# Mutating an antibody interface against a cupin domain

The target is a cupin type-2 domain-containing protein from Chloroflexota. The site consists mostly of loops, with some strand residues alongside, and is rich in arginine and histidine. The binder is an antibody Fv.

Target sequence: MGVIHRLQSQEHGELRWEGVPVRAYGPENSRAKDATRQILIGNDEGAQNFHLRYFAVQPGGHTSLDQHAHDHGVYVLHGRARLRLGDEEHEVRAGDAIYIPGNEVHQFFALGDEAFGFLCVVPAKR

Starting binder: VH: EVQLVQSGAEVKKPGESLKISCKGSGYNFEDYDVAWVRQMPGKGLEWMGMIEPIDGDDRYSPSFQGQVTISADKSITTAYLQWSSLKASDTAMYYCARVDESTPDGLLYWGQGTLVTVSS VL: DIVMTQTPLSSPVTLGQPASISCRSSQSLLDVEKIQLLSWLQQRPGQPPRLLIYKASDRASGVPDRFSGSGAGTDFTLKISRVEAEDVGVYYCMQDLIAPYTFGGGTKVEIK

All structures and binding effects here are model predictions, and experiments might show something different. Numbering is sequential along each chain. Binder residues carry a VH or VL label, and unlabelled residues belong to the target. Each step is compared with the baseline, the best design so far.

## Step 1: VH E30Q

Carrying VH E30Q, the binder is predicted to attach to the target about as firmly as before. In CDR-H1, the glutamate forms a salt bridge with target R23, whereas the neutral glutamine finds no lasting contact. The bridge seems to contribute little, as is common for charge pairs that must compete with water. The starting design remains the baseline.

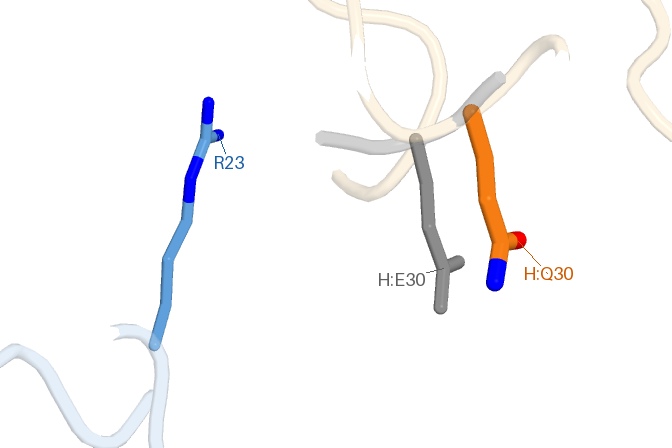
VH E30Q beside target R23, with the old side chain in gray, the new one in orange and the target in blue. Each close-up shows one of several predicted models, with close polar atoms joined by dashes; the text counts only contacts that most of the models share.

## Step 2: VL E33Q

The VL E33Q variant looks like a worse binder than the baseline in the model. Both side chains at this CDR-L1 position rest against target H62 and hydrogen-bond to it, and glutamine adds a bond to the backbone of S30. The contacts alone do not explain the decline, but negative charge may matter near the basic R31 and K33. Glutamate stays.

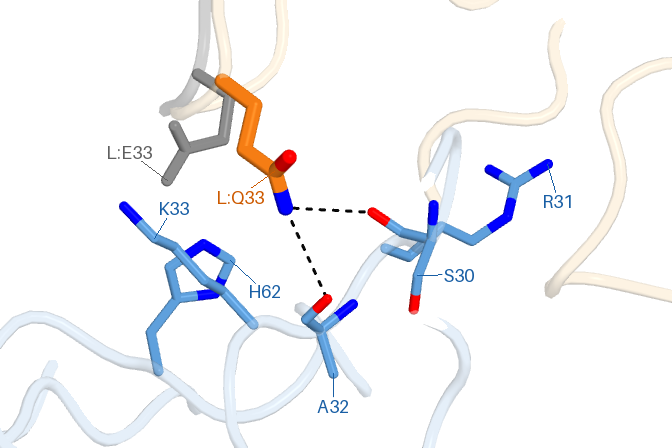
VL E33Q with target S30, R31, A32, K33 and H62.

## Step 3: VL D31Q

Following VL D31Q, the target is expected to be bound about as well as by the baseline. This CDR-L1 aspartate only grazes target S30, while the longer glutamine lies against R31 and hydrogen-bonds to its backbone.

Elsewhere, VH gains contacts with target R23, Y25 and S30, but VH D55 leaves I39 and VL E33 loses its hydrogen bond to H62. Gains and losses may cancel, and the mutation is not kept.

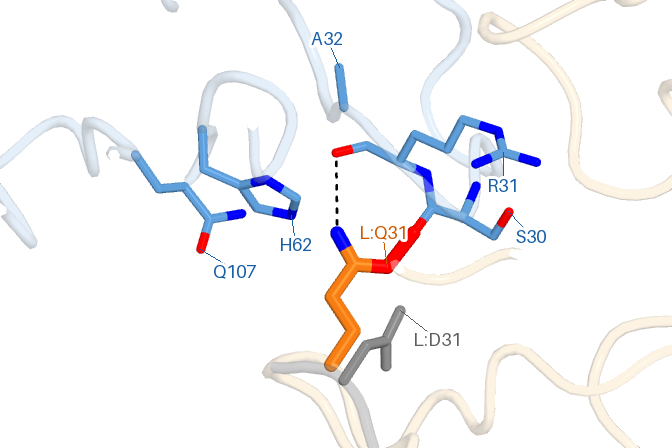
VL D31Q with target S30, R31, A32, H62 and Q107.

## Step 4: VH E101Y/S102G

The pair VH E101Y/S102G is predicted to outperform the baseline by a wide margin. Originally, both CDR-H3 residues make backbone hydrogen bonds with target N29, and the glutamate also leans on R31. The new tyrosine lies along N29, S30 and R31, while the glycine just brushes P27 and E28. Salt bridges also appear from VH D57 to R53, VH R59 to D66 and VH D105 to R31.

A broad ring and a flexible neighbour plausibly fit this target loop better, though neither mutation can be credited alone. Both enter the baseline.

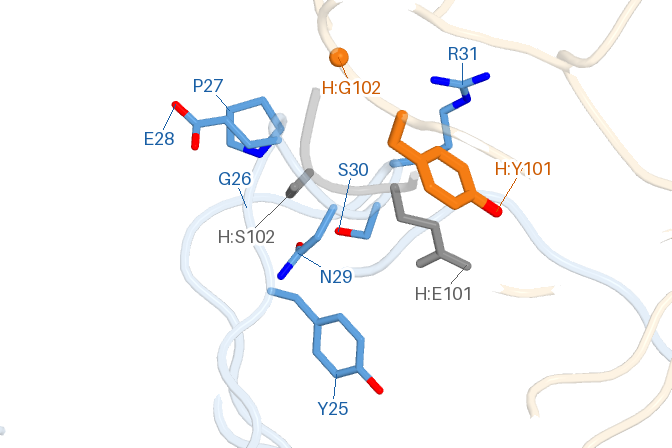
VH E101Y/S102G with the target segment from Y25 to R31.

## Step 5: VL V32L/L97M

VL V32L/L97M greatly weakens predicted binding. In CDR-L1, valine sits against target H62 and F109, but leucine keeps only H62, and the adjacent VL E33 stops packing against that histidine. In CDR-L3, methionine meets L65 as leucine does.

The lost contacts suggest that the longer leucine fits poorly beside the target's rings, although the mutations are not tested separately. Both are discarded.

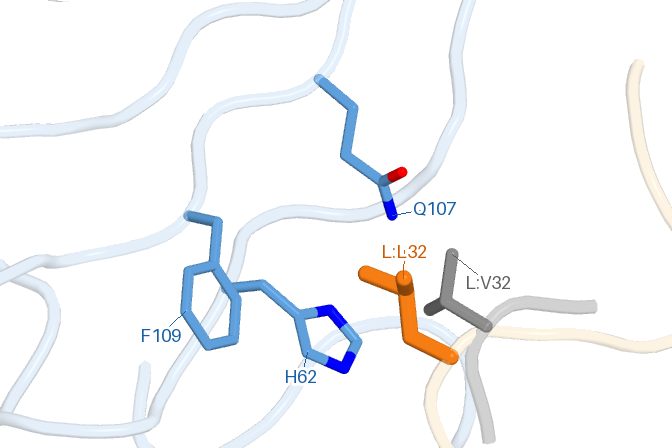
VL V32L with target H62, Q107 and F109.

## Step 6: VH D33W

VH D33W, within CDR-H1, favors binding in the model. The aspartate has no stable target contact, and the tryptophan only skims N29, so direct contacts explain little. The large ring may fill space beside the target loop, or removing a charge may help. Tryptophan joins the baseline.

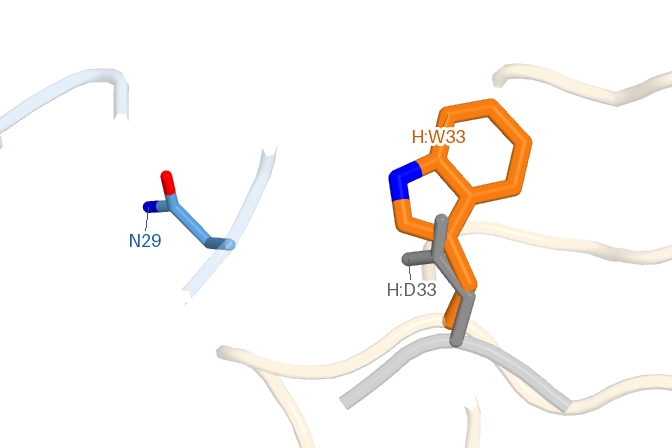
VH D33W with target N29.

## Step 7: VH D105S

Carrying VH D105S, the binder is expected to attach more firmly. This CDR-H3 position gives up its salt bridge to target R31, which serine hardly reaches. Meanwhile, the backbones of VH Y101 and VH G102 form hydrogen bonds with that of P27, and the tyrosine trades packing on E28 for P27.

A small, neutral residue may let CDR-H3 settle into a fit worth more than the lost bridge. The mutation is carried forward.

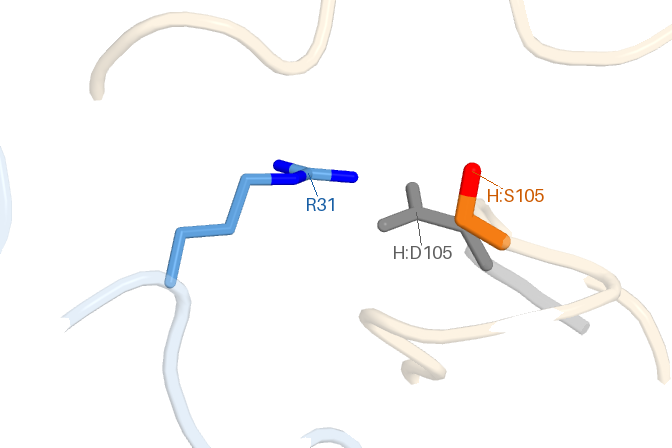
VH D105S with target R31.

## Step 8: VH Y101L/P104G

The VH Y101L/P104G variant is modelled as a worse binder than the baseline. Leucine still lies against target S30 and R31 but lacks the tyrosine's packing on P27 and N29, and backbone bonding moves from P27 to E28 and R31. The proline has no persistent target contact, and glycine scarcely meets R31.

VH D57 gains a salt bridge to R53, but reduced packing, a looser CDR-H3 or both may outweigh it. The baseline stands.

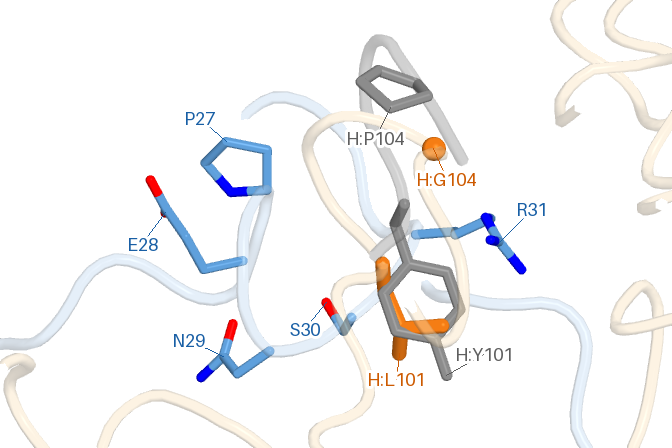
VH Y101L/P104G with the target loop from P27 to R31.

## Step 9: VH D55E

Following VH D55E, the target is predicted to be held about as well as before. The CDR-H2 aspartate pairs with target R37 and rests on I39. Glutamate keeps both, adds salt bridges to R53 and R126, and hydrogen-bonds to H51. VH E30 also regains its bridge to R23.

The cost of ordering a longer side chain and stripping water from charges may offset these additions. Aspartate is retained.

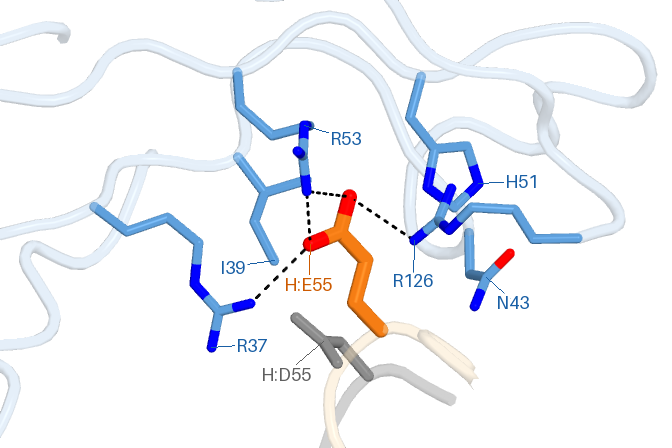
VH D55E with target R37, I39, N43, H51, R53 and R126.

## Step 10: VH Y101L

On its own, VH Y101L roughly matches the baseline in computed binding. Leucine covers target N29, S30 and R31, with backbone bonds to E28 and R31 replacing the one to P27. VH D55 gains a bridge to R23, while VH E52 loses its bridge to R37 and VH W33 its packing on N29.

An aromatic ring therefore seems dispensable here. The comparison also implicates VH P104G in the decline at step 8, at least alongside leucine, perhaps because proline stiffens the loop. The baseline keeps tyrosine.

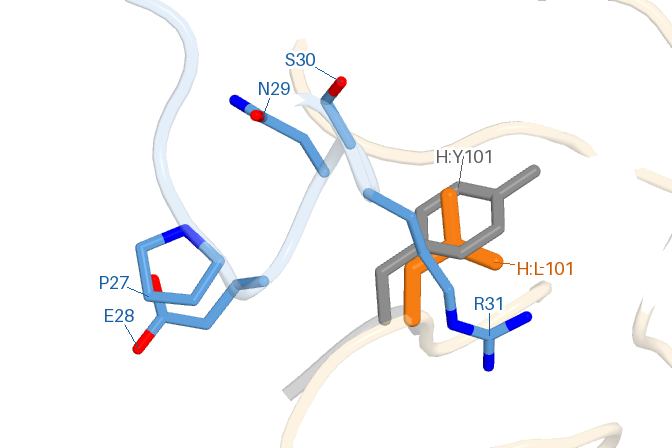
VH Y101L with target P27, E28, N29, S30 and R31.

## Step 11: VH Y101W

VH Y101W weakens modelled binding. Tryptophan preserves the tyrosine's contacts and adds packing against target E28, so its own contacts do not account for the result. Elsewhere, VL E33 loses a salt bridge to K33. Since tyrosine and leucine both serve, the bulkier ring may shift the target loop at the expense of VL. The mutation is dropped.

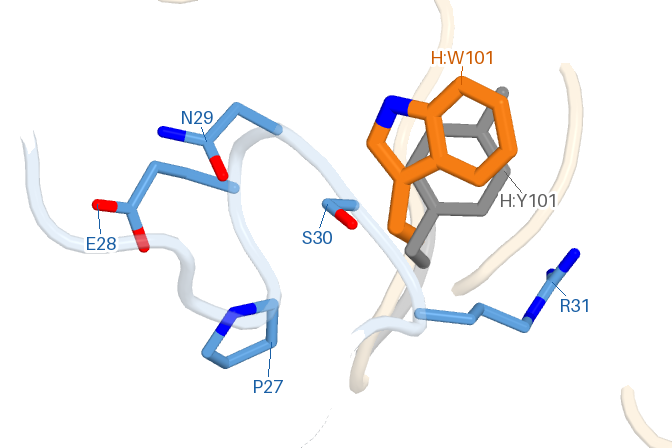
VH Y101W with the target loop from P27 to R31.

## Step 12: VL I98Y

VL I98Y, within CDR-L3, has a roughly neutral influence on predicted binding. Isoleucine sits against target L65, D66, Q67 and V105, and tyrosine retains all but D66. This partly nonpolar patch appears to accept either a branched chain or a ring. Isoleucine stays.

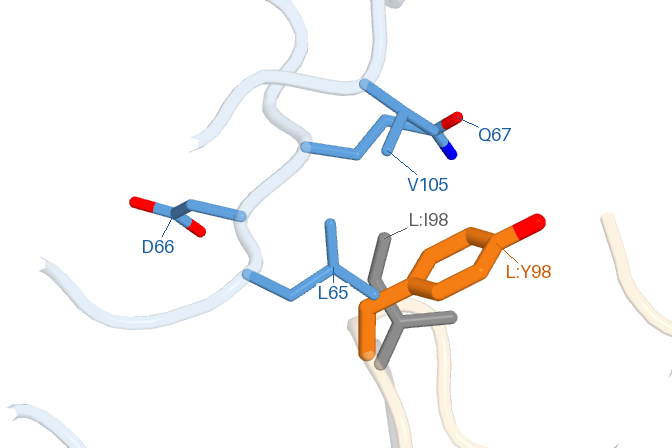
VL I98Y with target L65, D66, Q67 and V105.

## Step 13: VH G102F

Carrying VH G102F, the binder is predicted to attach less firmly. Phenylalanine presses against target P27, but the glycine's backbone hydrogen bond to it disappears, as do the contacts of VH Y101 with that proline. New polar contacts from VH E30 to R23, and from VH D55 to H51 and R53, apparently fail to compensate. The side chain may hold the two backbones apart, and it is not adopted.

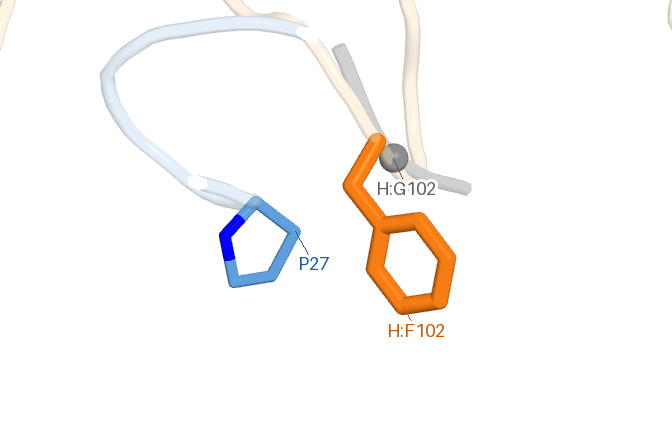
VH G102F with target P27.

## Step 14: VH G102L

The VH G102L variant looks like a worse binder than the baseline in the prediction. Leucine contacts target P27 and E28 but also forfeits the glycine's backbone bond. VH Y101 gains contacts with E28 and R31, while VH Y32 loses E28 and VH W33 loses N29. Together with step 13, this suggests that the position needs the small size or backbone freedom of glycine, which is retained.

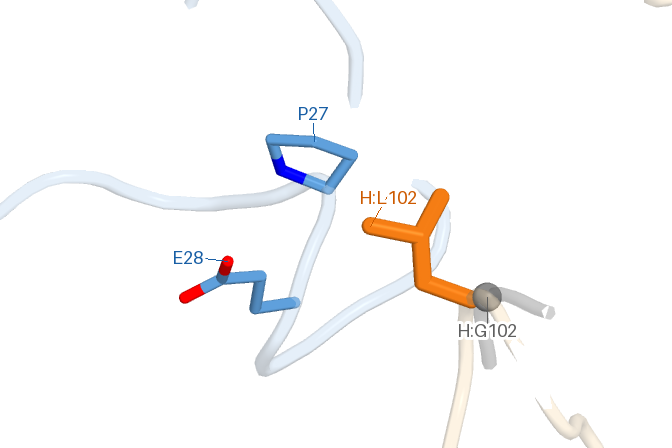
VH G102L with target P27 and E28.

## The final design

The best design is the baseline from step 7, carrying VH D33W/E101Y/S102G/D105S with VL unchanged. It is predicted to bind far better than the start, and its interface is modelled with confidence.

Final binder: VH: EVQLVQSGAEVKKPGESLKISCKGSGYNFEDYWVAWVRQMPGKGLEWMGMIEPIDGDDRYSPSFQGQVTISADKSITTAYLQWSSLKASDTAMYYCARVDYGTPSGLLYWGQGTLVTVSS VL: DIVMTQTPLSSPVTLGQPASISCRSSQSLLDVEKIQLLSWLQQRPGQPPRLLIYKASDRASGVPDRFSGSGAGTDFTLKISRVEAEDVGVYYCMQDLIAPYTFGGGTKVEIK

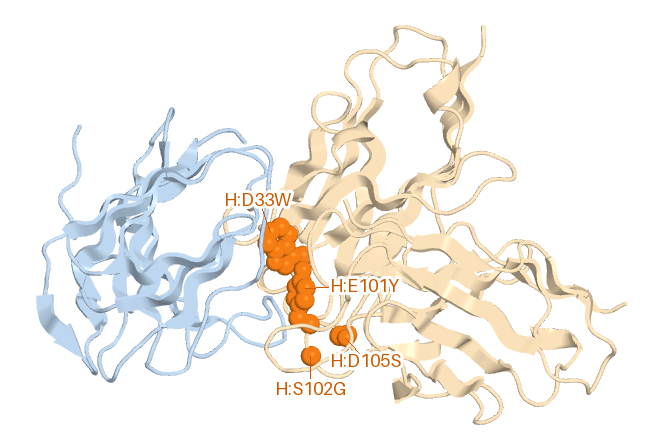
The whole final complex, with the target in pale blue, the binder in pale orange and side chains that differ from the start as orange spheres.

## What this target wants from a binder

The predictions favor a close fit to the target loop from P27 to R31. That means tyrosine or leucine at VH 101, glycine at VH 102, probably proline at VH 104, and serine over aspartate at VH 105. They also favor tryptophan at VH 33, which in the final model rests on N29 and hydrogen-bonds to its backbone.

Near target H62, they prefer glutamate at VL 33 and, less certainly, compact valine at VL 32. VL L97 and VL I98 cover L65, with tyrosine tolerated at the latter position. Acidic VH E52, VH D55, VH D57 and VL D96 meet the target's arginines, although extra salt bridges from VH 55 bring no predicted gain.

The changes to avoid, by these predictions, are bulky residues at VH 102, tryptophan at VH 101, neutral glutamine at VL 33, and the pairs VH Y101L/P104G and, above all, VL V32L/L97M.